# A helical minibinder on the acidic face of a DUF4259 protein

The binder covered a surface of the DUF4259 domain-containing protein formed by the target's N-terminal stretch and several nearby helices and loops. Aspartates and glutamates were plentiful there, interspersed with aromatic and aliphatic side chains. The minibinder was 72 residues long, with two helices joined by a loop.

Target sequence: MGTWGMGHFDSDTAADFTGSLDDAPPGKREALIEEALTSAARTGAEEYLDAYDGVVAVAAAALLAAQMPGGAPVDSVYGPDDPLPPLDPKLRELAVRALDRVVADESELLELWADVNQDEQWSAGVRSLRASLAGPGGQEAG

Starting binder: SRRERRRRFIERFEENRPAFEEERERIEEFFRDLAEGRPPRPVSEEEIAFAIVTYRMIERMRERYREYLRQQ

Co-folded model of the target and the binder:
């Protein structure tokens, strides 16, 4: 579970997820991305979101954001080697919900960054990703 | 579902346990070297923070796994 940065692909967990995308048949890759987003988005406020689910949800959201017009490409050697097929635009709304869940209370990933006083910096990156998925003027007030 | 998420966690933890233990041991050695004033190379505050995040994540997974075993 090594972590070497705050970027969306800066951990062994994220790299393993994108490697699993490359290993999967192309027709199954969207389902893996949807599953990663769903695991975070459907973790209720009274439940606990483990850091693994948080990391893969952020990585999945970043891959979706890269497909948007004007979206930042995945600029990491730890992203998938193979281009993803066009993903269903309905996944954007699911991704926004997933990212909101990752930075909310009862999120192990948020707590881990807070333990080293880096939660504000890390959260800002996640909020920037969220804003790109929500489109123009879609910045969440928090 | 909550049960399904727990099952996936257990499977992943069991599959990757040797790698997690090896990484935890490396991080403990890294912290010992820092405490003794003899890091093998210059170390930034960020690198220390990332090591702490990694170490705590592994420890939390180990505790969650122990809780699962107690419930079986």
């Amino acid at each position: 579970m090594g972590t070497w940065g705050m970027g969306h692909f800066d951990s062994d967990t994220a790299a393993d997820f994108t490697g699993s995308l490359d290993d999967a048949p192309p027709g199954k890759r969207e389902a893996l991305i949807e599953e990663a987003l769903t695991s975070a988005a459907r973790t209720g406020a009274e439940e606990y979101l483990d850091a693994y689910d948080g990391v893969v949800a952020v990585a999945a959201a970043a891959l979706l954001a890269a497909q948007m017009p004007g979206g930042a490409p995945v600029d990491s050697v730890y992203g998938p080697d193979d281009p993803l097929p066009p993903l269903d635009p309905k996944l954007r709304e699911l991704a926004v919900r997933a990212l909101d869940r990752v930075v909310a209370d009862e999120s192990e990933l948020l707590e881990l960054w807070a333990d080293v006083n880096q939660d504000e910096q890390w959260s800002a990156g996640v909020r920037s990703l969220r804003a790109s998925l929500a489109g123009p003027g879609g910045q969440e007030a928090g | 579902s909550r049960r399904e998420r727990r099952r996936r966690f257990i499977e992943r933890f069991e599959e990757n346990r040797p790698a997690f233990e090896e990484e935890r041991e490396r991080i403990e050695e890294f912290f010992r070297d820092l405490a003794e004033g003899r890091p093998p190379r210059p170390v930034s505050e960020e690198e220390i923070a990332f090591a702490i995040v990694t170490y705590r994540m592994i420890e939390r997974m180990r505790e969650r796994y122990r809780e699962y075993l107690r419930q079986q």

The structures were modelled and the binding effects computed, so read everything here as prediction rather than measurement. Each mutant was made from, and compared with, the best design so far, which I call the parent sequence. Mutations always refer to the binder.

## The target's N-terminus and acidic rim

E23T+A49L changed one residue on each helix. Binder Glu23 had hydrogen-bonded to the backbone of target Met1 and Gly2, close to the like charge of Asp12, while binder Ala49 rested on target Val116. The computed binding call was a large loss. The mutant could not be placed reliably on the target. Lost hydrogen bonds or crowding by leucine might have been responsible, but the pair did not separate them.

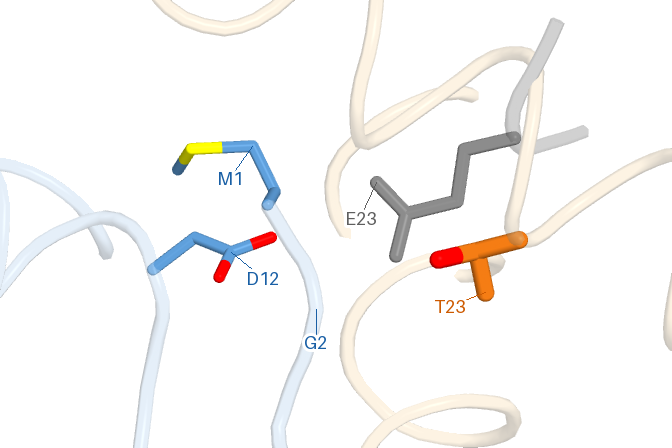
E23T laid onto the parent's pose near target Met1, Gly2 and Asp12, with the old side chain gray, the new one orange and target residues blue. Dashes in these pictures mark polar contacts in a single prediction; the text goes by what most predictions agree on, which may be fewer bonds.

R64L replaced an arginine on the binder's second helix that had formed salt bridges with target Asp50 and Glu108. Predicted affinity for this variant went down sharply, and no dependable binding mode emerged. Leucine offers nothing to two carboxylates, so the missing charge pairing was the likely cause.

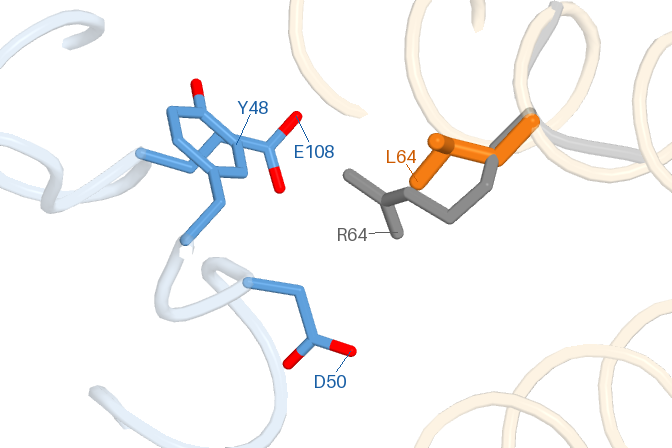
R64L overlaid on the parent's pose, with target Tyr48, Asp50 and Glu108.

R12K+E23T altered binder Arg12, which had lain against target Tyr52 and hydrogen-bonded to it, along with binder Glu23 beside the target's N-terminal backbone. Introduced into the parent sequence, the pair produced a large predicted loss in binding. The binder's position became uncertain. Both replacements were shorter and might have fallen short of their partners, though neither could be blamed individually.

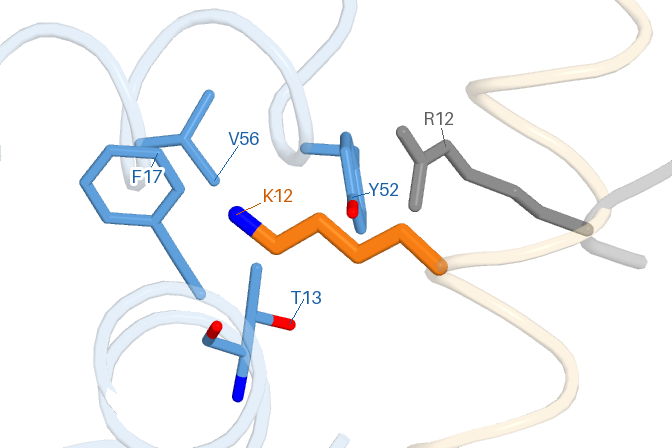
R12K superimposed on the parent's pose, with target Thr13, Phe17, Tyr52 and Val56.

P39M+T54E combined a loop mutation with one on the second helix. Binder Pro39 had made no lasting target contact, whereas Thr54 had touched target Gly2 and hydrogen-bonded to the backbone of Thr3. It seemed from the models that the pair left affinity much higher. Binder Glu54 stayed against target Gly2 and hydrogen-bonded to Thr3. Binder Met39 found no regular partner, and Phe20 lost its contact with target Met1.

A longer hydrogen-bond acceptor may have suited the target's N-terminal stretch, but an indirect effect of the loop mutation could not be excluded. Both mutations were carried into the parent sequence.

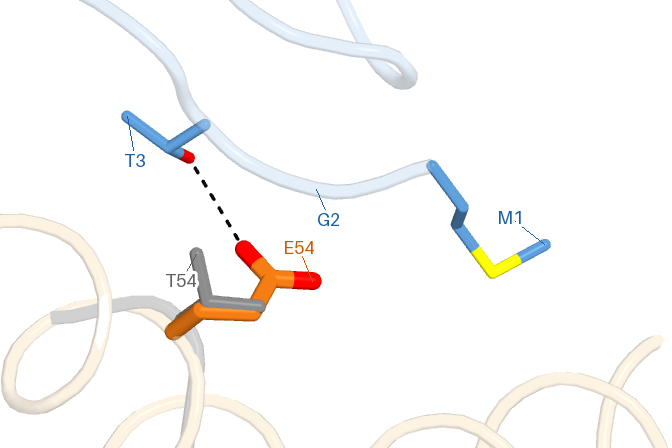
T54E beside target Met1, Gly2 and Thr3.

R2K+R60Y replaced two binder arginines. Arg2 had only grazed target Glu47. Arg60 had been much busier, hydrogen-bonding to target Tyr48, lying across Glu108 and Leu112, and forming salt bridges with Glu111 and Asp115. Introduced into this binder, the pair was a major setback for predicted binding, with no convincing placement on the target. Losing Arg60's network was a plausible cause, although R60Y was not tested alone.

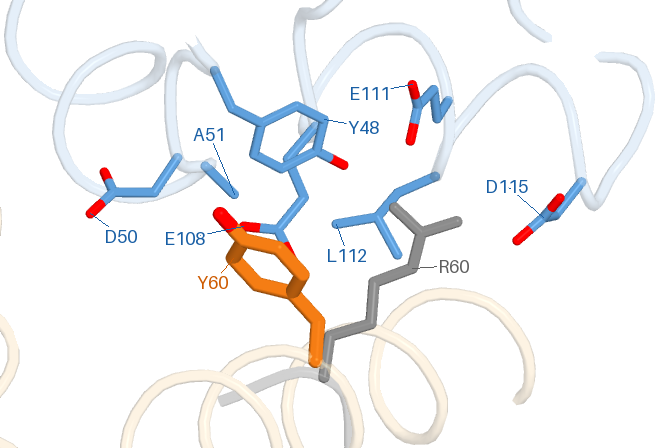
R60Y laid onto the parent's pose among target Tyr48, Glu108, Glu111, Leu112 and Asp115.

## Around target Asp50, Trp4 and Val116

F9Y added a hydroxyl to binder Phe9, which had only brushed target Asp50. The mutant was classified as strongly affinity-reducing in the prediction. Tyr9 made fuller contact with target Asp50, and binder Arg2 gained a salt bridge with target Glu47. Those additions did not explain the loss.

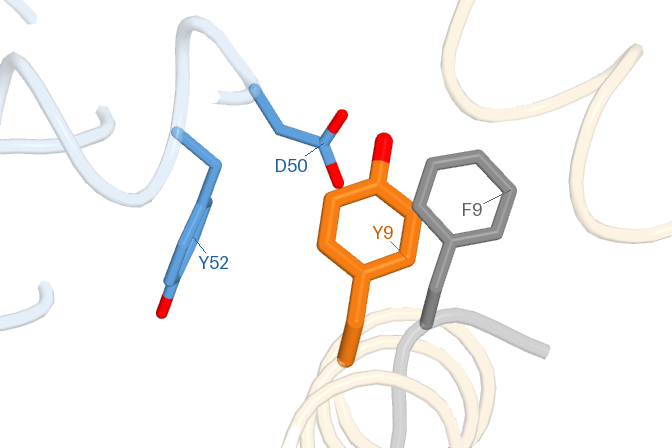
F9Y with target Asp50 and Tyr52.

F50R+R64Q changed binder Phe50, which had covered target Thr3, Trp4, Gly5 and Trp113, and binder Arg64, then paired with target Glu108. The modelled binding call was a loss. Arg50 still touched target Trp4, Gly5 and Trp113, but Gln64 had no consistent partner. The binder shifted, gaining contacts with target Asp12 and Met6 while its Glu54 let go of target Gly2 and Thr3. Given R64L, the missing charge at position 64 probably contributed.

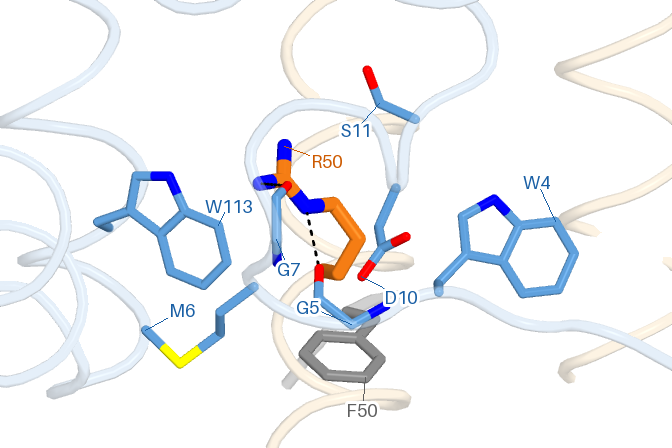
F50R with target Trp4, Gly5, Met6, Asp10 and Trp113.

E23P put proline into the first helix, where binder Glu23 had rested against target Met1. Predicted affinity for the variant fell steeply. Pro23 scarcely reached target Asp12, and binder Arg5 lost its salt bridge with target Glu47. Proline lacks the backbone NH that a helix needs for hydrogen bonding, so distortion of the helix was a reasonable suspicion.

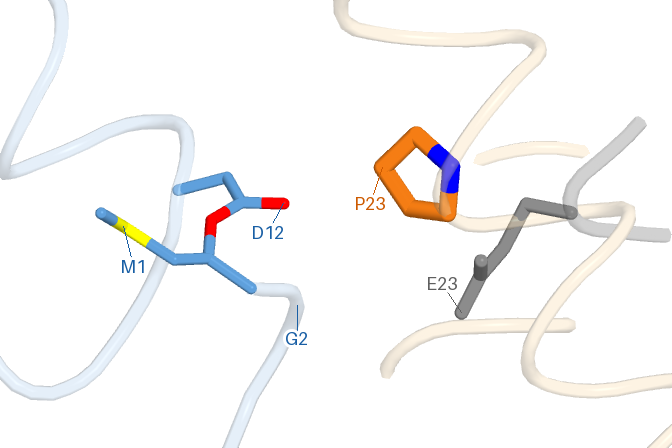
E23P near target Met1, Gly2 and Asp12.

F9Q exchanged the binder's ring at the edge of target Asp50 for an amide. Introduced into the parent sequence, it produced a loss in computed binding. Gln9 hydrogen-bonded to target Asp50, and binder Arg2 again paired with target Glu47. Polar contacts compete with water, and these may not have repaid whatever the nonpolar ring had provided.

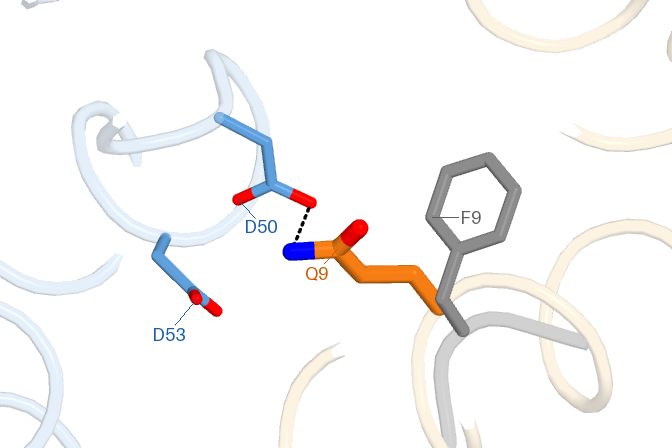
F9Q with target Asp50 and Asp53.

A49E+F50M altered neighbouring binder residues: Ala49 on target Val116, and Phe50 on target Thr3 through Gly5 and Trp113. The pair appeared to leave predicted affinity lower. Glu49 kept the contact with target Val116 and added a hydrogen bond to Gln118, while binder Met50 touched the same residues as the ring had. The contacts offered no clear explanation, and either mutation could have been responsible.

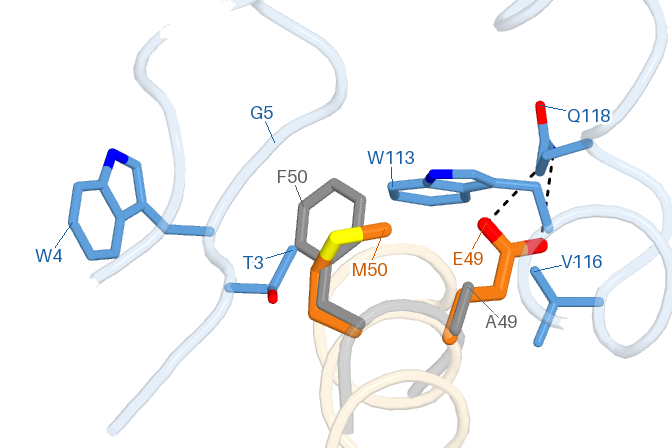
A49E+F50M with target Thr3, Trp4, Gly5, Trp113, Val116 and Gln118.

E54K reversed the charge of binder Glu54, which had touched target Gly2 and hydrogen-bonded to Thr3. In this binder it was a setback for modelled binding. The pose moved, Lys54 settled against target Trp4 and Ser11, and binder Arg60 lost its salt bridge with target Asp115. Lysine's charged tip cannot accept hydrogen bonds, which perhaps mattered more here than complementing the target's overall acidity.

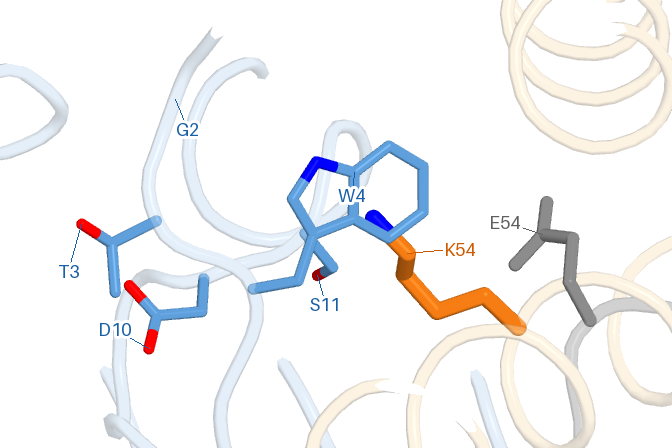
E54K among target Gly2, Thr3, Trp4, Asp10 and Ser11.

F50M+R60K changed the binder's ring beside target Trp4 and Trp113, together with the arginine that had engaged target Tyr48, Glu108, Glu111, Leu112 and Asp115. Its predicted classification was strongly affinity-reducing. No trustworthy complex was obtained, so there were no new contacts to interpret. Keeping a positive charge at position 60 was evidently not enough in this combination.

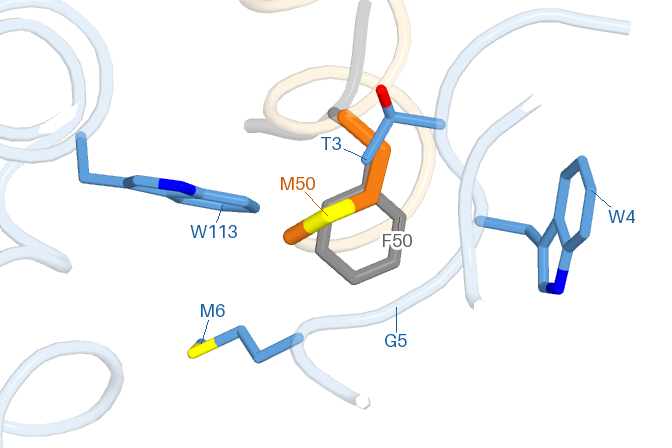
F50M overlaid on the parent's pose, with target Thr3, Trp4, Gly5, Met6 and Trp113.

A49F placed a ring where binder Ala49 had met target Val116 with just a methyl group. The predicted binding call was a large loss. Phe49 reached target Val116 and Gln118, but binder Ile52 lost target Val116, binder Val53 lost target Leu112, and binder Glu54 lost its hydrogen bond to target Thr3. Binder Arg5 picked up target Ser39 and Thr43. The extra bulk probably wedged the second helix away, which would also fit the losses with the pairs containing Leu49 and Glu49.

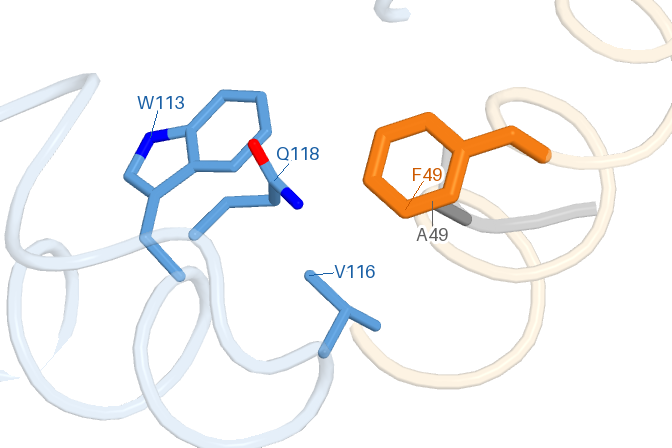
A49F beside target Trp113, Val116 and Gln118.

R12A+E23Q trimmed binder Arg12, which had leaned on target Tyr52, and neutralized binder Glu23, which had touched target Met1. Predicted affinity went far down. Ala12 hardly reached target Tyr52, and Gln23 only skimmed target Gly2 and Asp12. Thinner packing along the first helix was a likely reason, though each mutation's share was unknown.

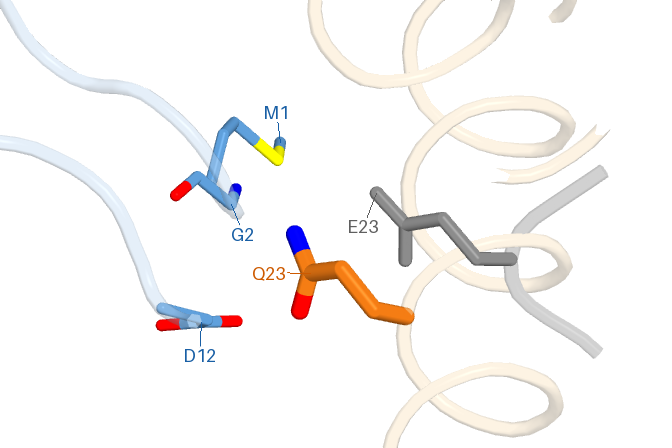
E23Q with target Met1, Gly2 and Asp12.

F9K put a positive charge where binder Phe9 had lightly touched target Asp50. Introduced into the parent sequence, it produced a predicted loss in binding. Lys9 formed salt bridges with target Asp50 and Asp53, while binder Arg60 gave up target Leu112 and Asp115. Tyrosine, glutamine and lysine had all increased contact with Asp50 and all fared worse. Phe9 may therefore have served a nonpolar role, perhaps within the binder, that its target contacts did not reveal.

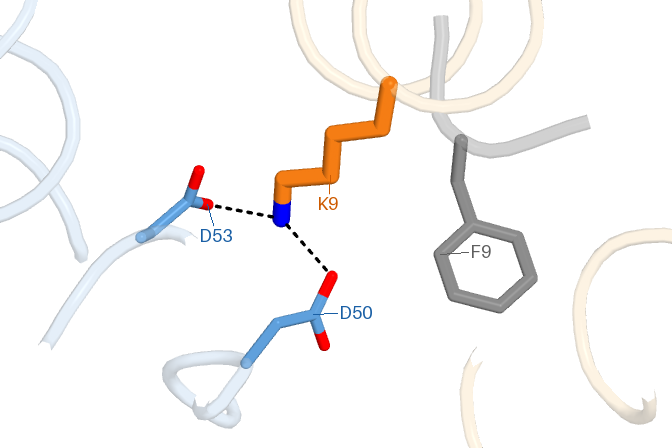
F9K near target Asp50 and Asp53.

F50G removed the binder side chain that had lain over target Thr3, Trp4, Gly5 and Trp113. It seemed to leave computed affinity higher. Gly50 made only glancing contact, but binder Ile27 now met target Trp4, and binder Glu23 and Arg26 reached target Asp12, the arginine through a salt bridge. In exchange, binder Val53 lost target Val116, and binder Glu54 lost target Gly2 and Thr3.

Glycine usually costs a helix some stability, but here the vacated space probably let target Trp4 settle between the binder's helices. F50G joined the parent sequence.

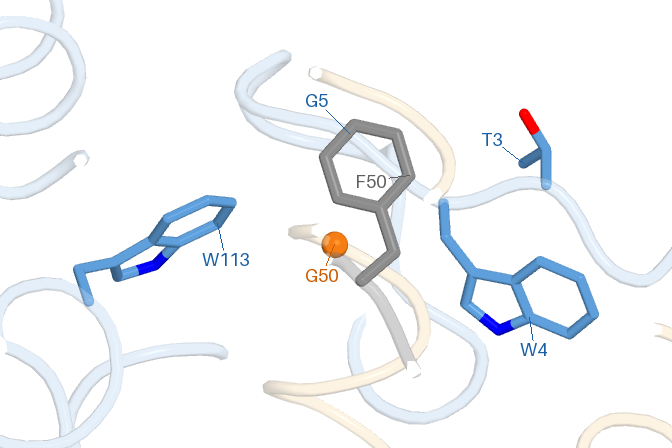
F50G with target Thr3, Trp4, Gly5 and Trp113.

## Around target Glu108, Asp12 and Tyr52

E46D+R60E changed two well-separated sites on the second helix. Binder Glu46 had touched target Gly5 and Met6, hydrogen-bonding to the Met6 backbone near the like charge of Asp10. Binder Arg60 had lain on target Leu112 and paired with Glu108, Glu111 and Asp115. Introduced into this binder, the pair was roughly neutral for predicted binding and was not kept.

Asp46 made only faint contacts, and Glu60 sat against the like-charged target Glu108. Binder Arg56 gained a salt bridge with target Asp115, which may have compensated in part, but the contacts did not fully explain such tolerance.

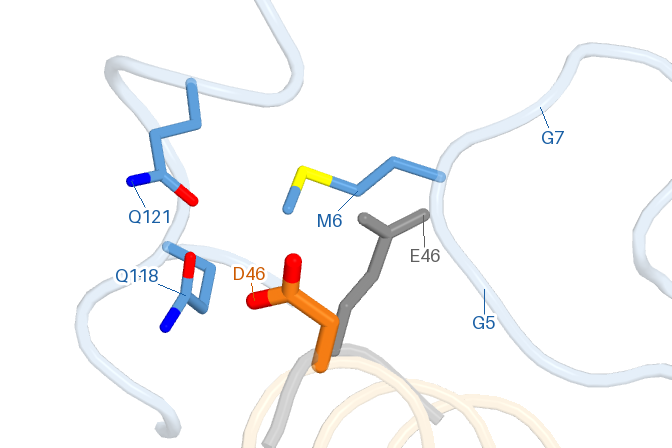
E46D with target Gly5, Met6, Gly7, Gln118 and Gln121.

E23T, now on its own, replaced a binder glutamate that by this stage pressed on target Asp12 and lay near Asp16. The prediction classified the mutant as affinity-enhancing. Thr23 hydrogen-bonded to target Asp12. Binder Glu54 traded a hydrogen bond with target Ser11 for bonds to Trp4 and the Asp12 backbone, and binder Met57 reached target Tyr52.

The likely benefit was swapping charge repulsion for a hydrogen-bond donor. The earlier pairs containing E23T had each carried another mutation and started from a design in which Glu23 bonded to the target's backbone, and either difference could account for the contrast. E23T was carried forward.

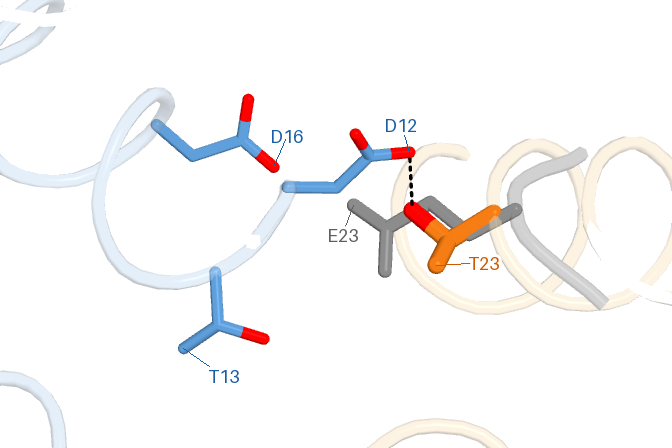
E23T beside target Asp12, Thr13 and Asp16.

R12K changed binder Arg12, which had rested on target Tyr52 and formed a salt bridge with Asp53. The computed binding call was essentially no change. Lys12 kept both interactions and also paired with target Asp50, while binder Arg64 lost its own bridge to that aspartate. Binder Asn16 gained target Tyr52, and binder Arg26 lost target Met1. The exchanges apparently balanced out, and the parent sequence kept Arg12.

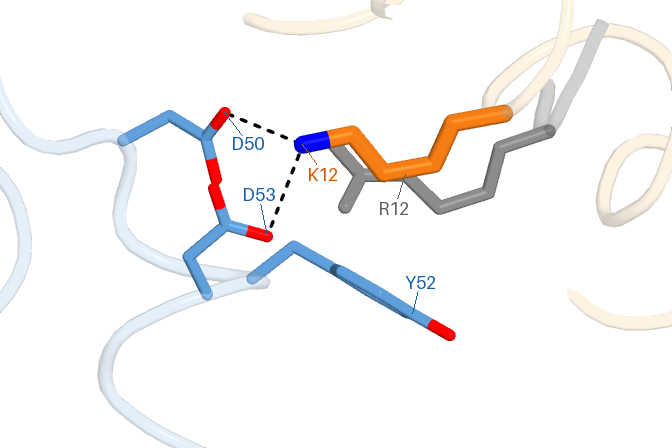
R12K with target Asp50, Tyr52 and Asp53.

## The interface as a whole

The best design was E23T+P39M+F50G+T54E, with a confidently modelled interface and much better predicted binding than the starting binder.

Final binder: SRRERRRRFIERFEENRPAFEETRERIEEFFRDLAEGRMPRPVSEEEIAGAIVEYRMIERMRERYREYLRQQ

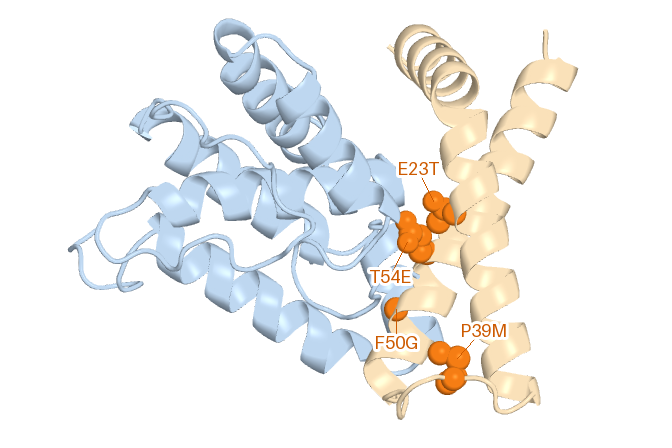
The final complex, with the target pale blue, the binder pale orange and side chains that differ from the start shown as orange spheres.

The predictions favored making room for target Trp4. With glycine at binder position 50, that tryptophan was surrounded by binder Ile27, Phe30, Glu47, Ala51 and Glu54. Beside it, binder Ala49, Ile52 and Val53 provided a compact nonpolar surface for target Leu112, Trp113 and Val116. Target Tyr52 was covered by binder Phe20, Met57, Met61 and a long basic residue at position 12, where arginine and lysine served about equally.

Around target Ser11 to Thr13, the models favored a small neutral hydrogen-bond donor at binder position 23, with Arg26 alongside, and glutamate over lysine at 54. Along the acidic rim they favored keeping binder Arg64. Arg60 was also a sensible choice, though its reversal was tolerated in one combination.

The changes to avoid, going by these predictions, were bulk at binder position 49, proline at 23, polar replacements for Phe9 and loss of the charge at 64. Added hydrogen bonds or salt bridges did not by themselves improve predicted binding. What the models rewarded was space for target Trp4 and polar side chains suited to their immediate neighbours.